# Shaping a minibinder for a Streptomyces oxidoreductase

The target, a PPOX class F420-dependent oxidoreductase from an unclassified Streptomyces: MALSESARALFDGKNFATVATLQPDGSPQLSVVWVTLDGDDVVFSTKEGRRKHLNLVKDPRITLLAMPADNPYAYVEIRGTATMATEGGDELINALSDKYTGGPYSGDQPGDVRLVVRVTADRIVEHG

The starting binder, 93 residues long: SGMDPEREELKKLAAEMLERAQKDEELRLLYAAAFQFAVAVLRILGDSPKFGKEFERGVKMLRSLAEAFRKDKGGSDKAFEKAFEKYFLPDMT

Backbone model:
Amino acid sequence: MALSESARALFDGKNFATVATLQPDGSPQLSVVWVTLDGDDVVFSTKEGRRKHLNLVKDPRITLLAMPADNPYAYVEIRGTATMATEGGDELINALSDKYTGGPYSGDQPGDVRLVVRVTADRIVEHG
Amino acid sequence: SGMDPEREELKKLAAEMLERAQKDEELRLLYAAAFQFAVAVLRILGDSPKFGKEFERGVKMLRSLAEAFRKDKGGSDKAFEKAFEKYFLPDMT
Repeated sequence: MALSESARALFDGKNFATVATLQPDGSPQLSVVWVTLDGDDVVFSTKEGRRKHLNLVKDPRITLLAMPADNPYAYVEIRGTATMATEGGDELINALSDKYTGGPYSGDQPGDVRLVVRVTADRIVEHG
Repeated sequence: SGMDPEREELKKLAAEMLERAQKDEELRLLYAAAFQFAVAVLRILGDSPKFGKEFERGVKMLRSLAEAFRKDKGGSDKAFEKAFEKYFLPDMT
């Protein structure tokens, strides 16, 4: 599903997203993430073993919410399907770190496994 | 379902984060992210009583941020930034 120009600007820009993943009991677990775009897919990084990773393995449904920092009355909500891969994981966290902090990422420990989480939009709701 | 003290607290916390985002250019993005998180808690969790545990977690995270910037002596946003790093950064990256 294609993103509008305003939604693209929001995810391509230096803004955060809040993601909701489904826990085994069906309740959403919320976390704030760095994001970027790859084509029409919203992409973010996580590590193996985190709650959002475990949730997405069992149920790939995900909701993203993003708002422009300068307009509290606008938002984009994406309801999508997540896929995850290890390929490109280290490159992605460093690219995100460069985008948000201006430098490489140094927060990982030996043995950590980085995942690329790719969100394909099934439904997009925009208010603006 | 009448007025819920935690829902009203969350709305007040959200308003404080939004006000800070409009006034503080240095930490605007972090205050805006906290505001966005509060909106997500209200929109995604606040309409279902069965999600009360996750709603309470969200309120507690935002309360901790608000307490950090309310208690900052010396006029710096460093206490907020450290609290944001403590509560949000581990999952952010």

The site spans target strands carrying T18, L30, V32 and L65, along with loops bearing F16, W34 and M67 through P72. The binder's second helix lies across it, and its tail reaches target W34 and R50.

All structures and effects on binding here come from prediction, not measurement. Each step applies several edits to the parent, the best design so far. Edited residues are always the binder's, and the partners they touch are the target's.

## The second helix and the P28 edge

What happens with Q36->N, E54->V and A79->P? Q36 hydrogen-bonds to target T18 and the backbone of F16, L65 and M67. E54 bonds to Q23, and A79 has no steady partner. The result is a large predicted loss. N36 keeps bonds to T18 and L65 but gives up F16 and M67, while V54 meets P28. Proline may also disturb the fourth helix, so the cause is uncertain.

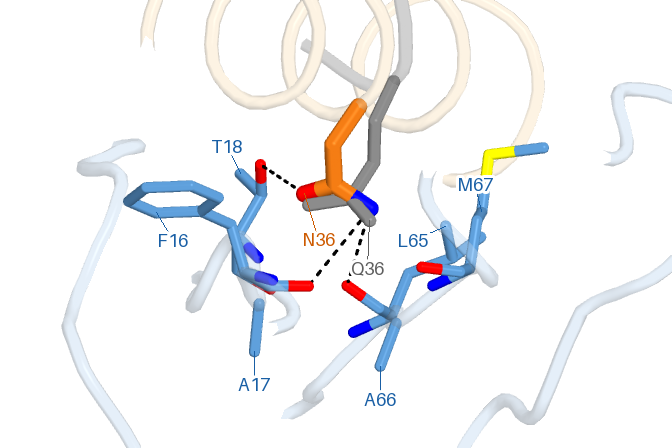
Q36->N near target F16, T18, L65 and M67, with the old side chain gray, the new one orange and target residues blue. Only one of the repeated predictions is pictured each time, with dashes for its possible hydrogen bonds; the discussion ignores those that don't recur across predictions.

How do L30->A, F51->N and E54->V fare? Binder L30 rests on target F16, F51 on S27 and P28, and E54 bonds to Q23. This step is predicted to be very harmful. A30 loses contact, N51 keeps only P28, and V54 just grazes the target. Reduced hydrophobic cover is one possible reason.

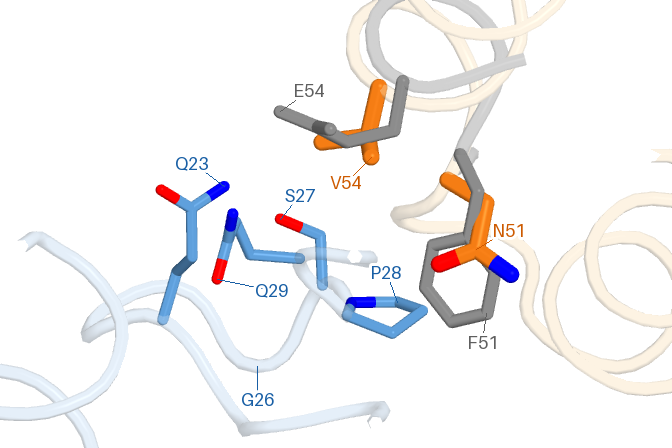
F51->N and E54->V beside target Q23, S27 and P28.

What about A40->G, F51->Y and M61->K? A40 sits against target T18, F51 against S27 and P28, and M61 has no steady partner. The set is computed to be unfavorable. G40 skims L30 and L65, while Y51 keeps the old ring's partners. K61 stays off the target, though its charge might unsettle the binder's own packing.

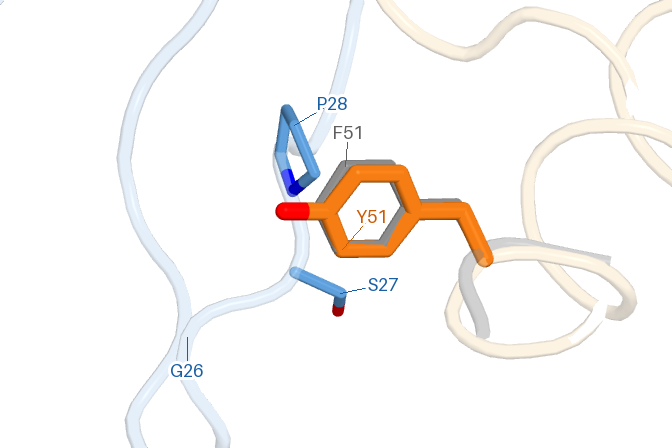
F51->Y beside target G26, S27 and P28.

What comes of A32->L, Q36->N and A40->G? A32 touches target A69, Q36 bonds to T18 and nearby backbone, and A40 meets T18. This is a predicted gain, and the variant becomes the parent. L32 reaches F16 as well as A69, and N36 bonds to T18, L65 and M67. The shorter side chains at 36 and 40 may let the helix settle while leucine adds hydrophobic contact. Both appeared separately in losing steps, so context seems to matter.

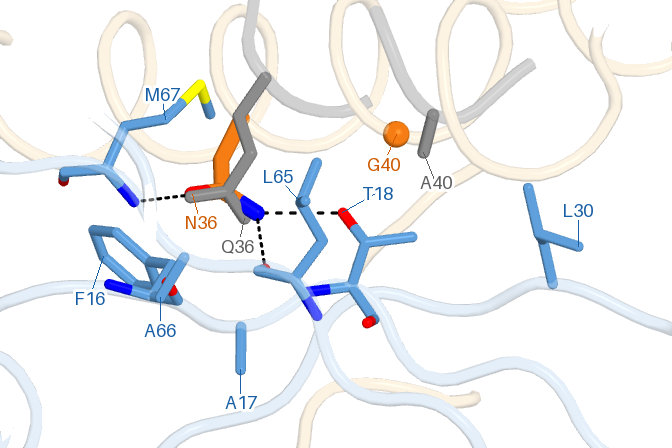
Q36->N and A40->G facing target F16, T18, L30, L65 and M67.

## The tail and the strand surface

What do V39->I, M92->F and T93->G do? V39 touches target M67. M92 lies against F16, V32, V33 and W34, and T93 meets W34 and bonds to R50, Y105 and R114. They are computed to be strongly unfavorable. I39 keeps M67, but F92 reaches only S31 and V32, and G93 lets go. The loosened tail probably explains the loss.

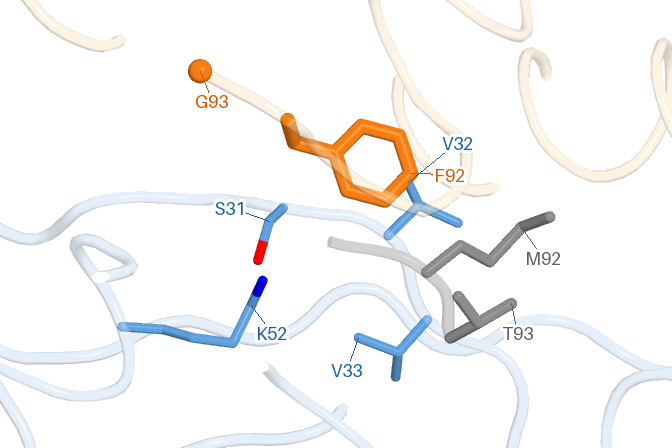
M92->F and T93->G near target S31, V32, V33 and K52, with the old binder laid onto the new pose.

Where do I44->V, L45->E and F88->L lead? I44 covers target A20, T63 and L65, L45 covers P28 and L30, and F88 touches V32. A large predicted loss follows. V44 shifts to P28 and L30, L88 keeps V32, and E45 has no steady contact. A carboxylate likely suits this nonpolar patch poorly.

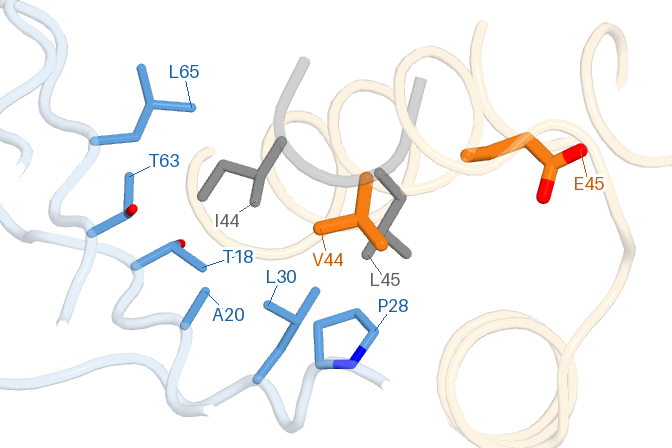
I44->V and L45->E near target A20, P28, L30, T63 and L65.

How does the design take F51->S, E54->P and P90->A? F51 lies on target S27 and P28, E54 touches Q29 and bonds to L30's backbone, and P90's backbone bonds to R50. The step is predicted to be harmless, but the parent stays. P54 meets P28, S51 only brushes it, and A90 keeps the backbone bond. New contacts from binder K50 to target D25, G26 and S27 may offset what is lost.

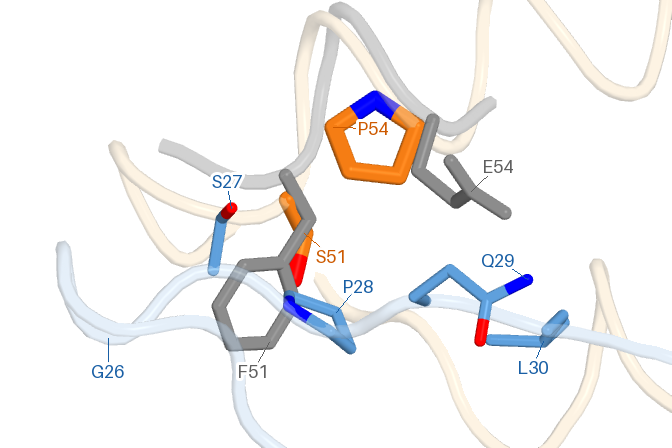
E54->P and F51->S beside target S27, P28, Q29 and L30.

## The helix face and the tail together

What follows from N36->W, F88->M and T93->E? N36 bonds to target T18, L65 and M67, F88 touches V32, and T93 engages W34, R50, Y105 and R114. The edits are predicted to be very harmful, and the binder has no reliable placement. Tryptophan is probably too bulky for the polar niche at 36, though the tail edits may contribute.

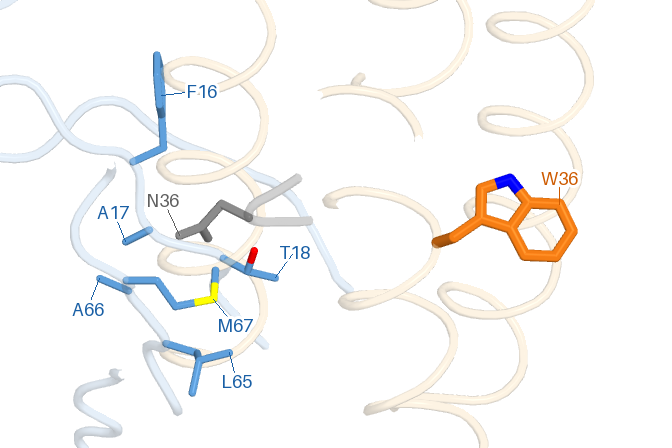
N36->W near target F16, T18, L65 and M67, with the variant laid onto the parent's pose.

And R28->M, F35->G and M92->E? R28 grazes target A69, F35 covers M67 and P72, and M92 sits among F16, V32, V33 and W34. The predicted loss is large, with the binding position left uncertain. Glycine removes a packing ring, and glutamate brings charge to a hydrophobic site. Either could be responsible.

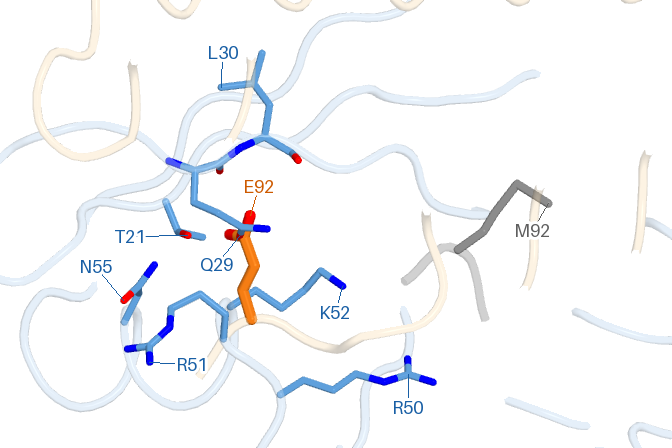
M92->E near target L30, R50, R51 and K52, with the variant laid onto the parent's pose.

What is the effect of L18->A, G40->F and E54->D? L18 touches target P72, G40 lies lightly over T18, L30 and L65, and E54 meets Q29 and L30. This combination is computed to be highly unfavorable, and no trustworthy arrangement emerges. A phenyl ring likely cannot fit where the helix runs so close to the strands.

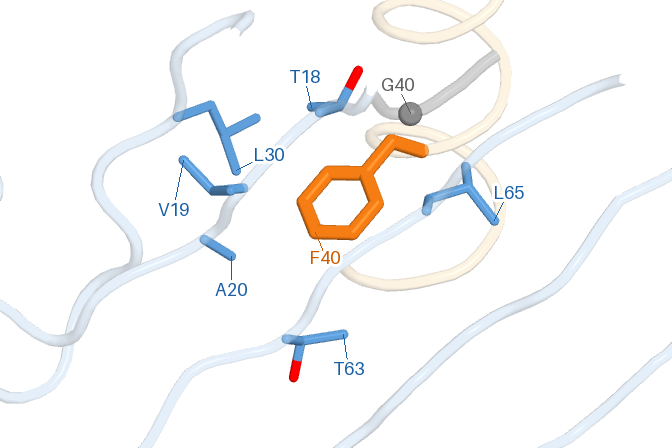
G40->F facing target T18, A20, L30 and L65.

How do F37->D, R57->T and M92->S turn out? F37 rests on target L30, R57 bonds to that residue's backbone, and M92 contacts F16 and V32 through W34. They bring a heavy predicted loss and an unresolved complex. Replacing hydrophobic side chains with short polar ones plausibly weakens both the helix face and the tail.

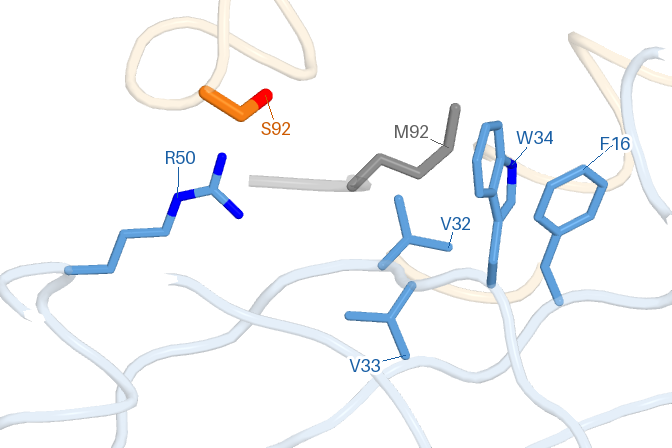
M92->S near target F16, V32, V33 and W34, with the variant laid onto the parent's pose.

## Around target F16 and the M67 loop

What happens under L29->P, N36->Q and P90->K? L29 touches target F16, N36 bonds to T18, L65 and M67, and P90's backbone bonds to R50. The step is predicted to be severely harmful. P29 hardly reaches F16, Q36 bonds to F16 and L65 but not T18, and K90 keeps its backbone bond. The starting design accommodates glutamine at 36, so a proline distorting the second helix is the likelier cause.

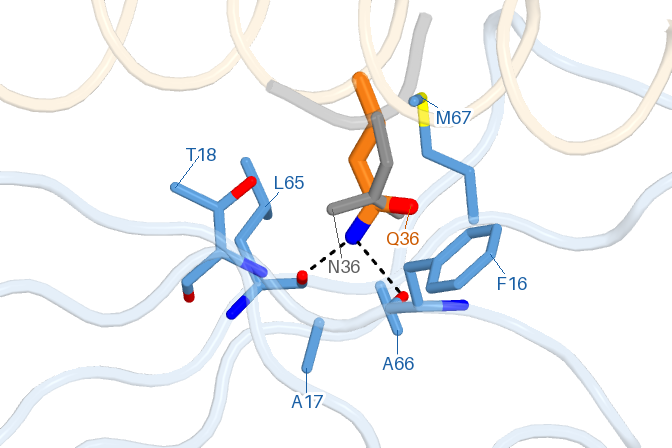
N36->Q near target F16, T18, L65 and M67.

What about R20->L, L29->M and V39->M? R20 has no steady partner, L29 touches target F16, and V39 touches M67. These are computed to be neutral and are not kept. L20 stays off the target, M29 meets K14 and F16, and M39 retains M67. Methionine seems to supply comparable nonpolar contact at both sites.

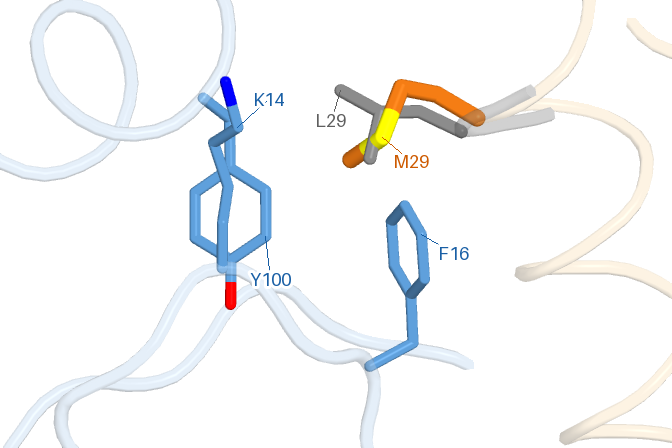
L29->M beside target K14, F16 and Y100.

How does the binder fare with L29->K, A33->S and I44->V? L29 and A33 both lie against target F16, and I44 covers A20, T63 and L65. A large predicted loss results, without a dependable binding position. Lysine could be repelled by target K14, and serine adds polarity against F16. Valine at 44, now in another losing step, may be too short.

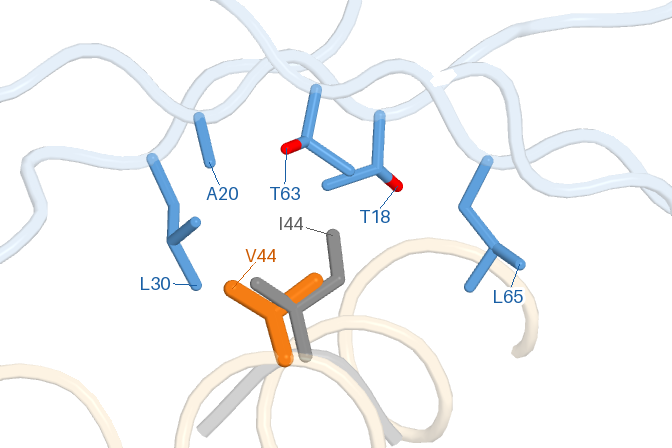
I44->V facing target T18, A20, T63 and L65.

What do L18->Q, F35->R and F51->Y bring? L18 touches target P72, F35 covers M67 and P72, and F51 lies on S27 and P28. The set is predicted to be helpful and becomes the parent. Q18 keeps P72 and bonds to A69's backbone, R35 keeps M67 and bonds to P68's backbone, and Y51 rests on P28. The loop's exposed backbone probably rewards hydrogen-bond donors long enough to pack too, although no edit is tested alone.

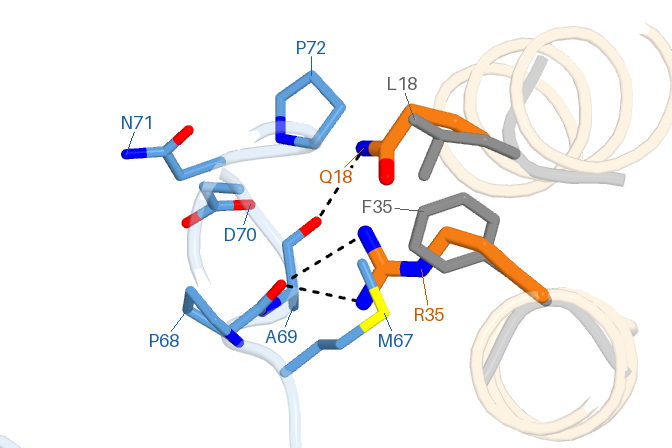
F35->R and L18->Q along target M67, P68, A69 and P72.

Where do L29->Q, E81->N and P90->K leave things? L29 touches target K14 and F16, E81 has no steady partner, and P90's backbone bonds to R50. There is no clear predicted gain or loss, so the parent stands. Q29 keeps F16 and bonds to Y100's backbone, N81 stays off the target, and K90 retains R50. That bond uses the main chain, which likely explains the tolerance at 90.

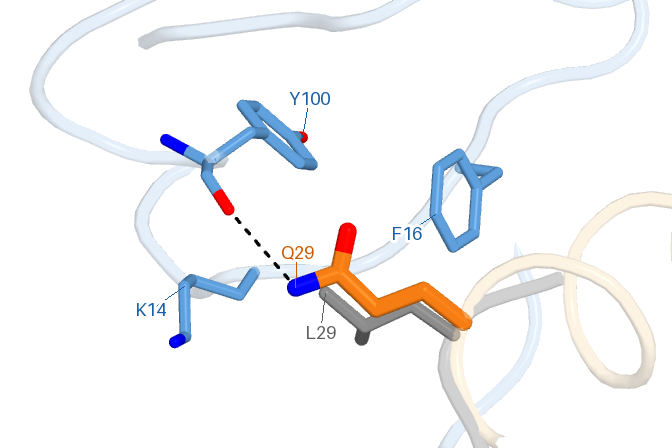
L29->Q beside target K14, F16 and Y100.

What results from F37->M, V39->F and M92->Q? F37 covers target L30 and V32, V39 touches M67, and M92 contacts F16 and V32 through W34. The step is computed to be very unfavorable, and the binder cannot be placed with confidence. Glutamine resembles methionine in size but may be too polar here. The other edits could also disturb the fit.

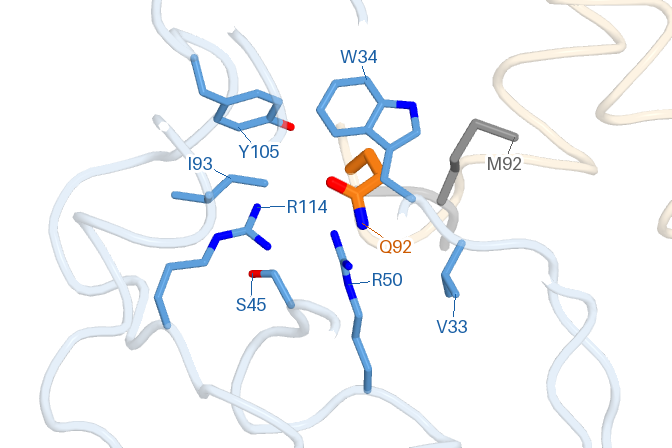
M92->Q near target V33, W34, R50 and Y105, with the variant laid onto the parent's pose.

## What the target favors

The best design carries L18->Q, A32->L, F35->R, Q36->N, A40->G and F51->Y, and is predicted to improve on the start: SGMDPEREELKKLAAEMQERAQKDEELRLLYLAARNFAVGVLRILGDSPKYGKEFERGVKMLRSLAEAFRKDKGGSDKAFEKAFEKYFLPDMT

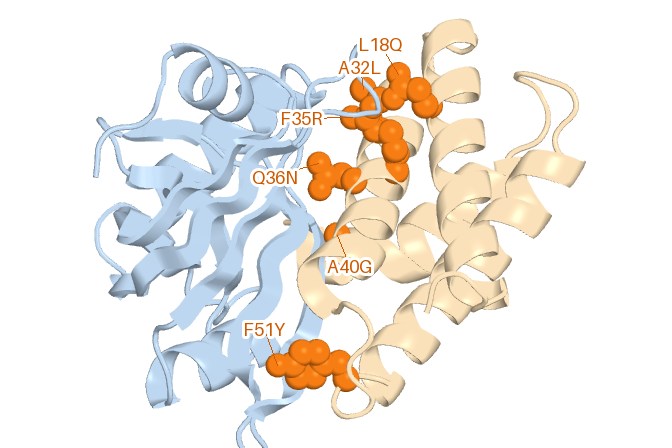
The whole final complex, with the target pale blue, the binder pale orange and side chains that differ from the start as orange spheres.

The predictions favor a close-fitting second helix, with an amide at binder position 36 bonding around target T18 and a very small residue at 40. Binder L32 and A33 cover target F16, while F37, I44 and L45 supply hydrophobic contact across the strands and P28. Along the target's M67 loop, long donors such as binder Q18 and R35 are favored.

The tail appears best left with M92 and T93, since every step that changes either is a large predicted loss. Binder position 90 is more forgiving, and 29 accepts methionine or glutamine. The predictions argue against bulky rings at 36 or 40, proline at 29, and acidic residues at 37, 45 or 92. Because edits always come in groups, each of these preferences remains an inference.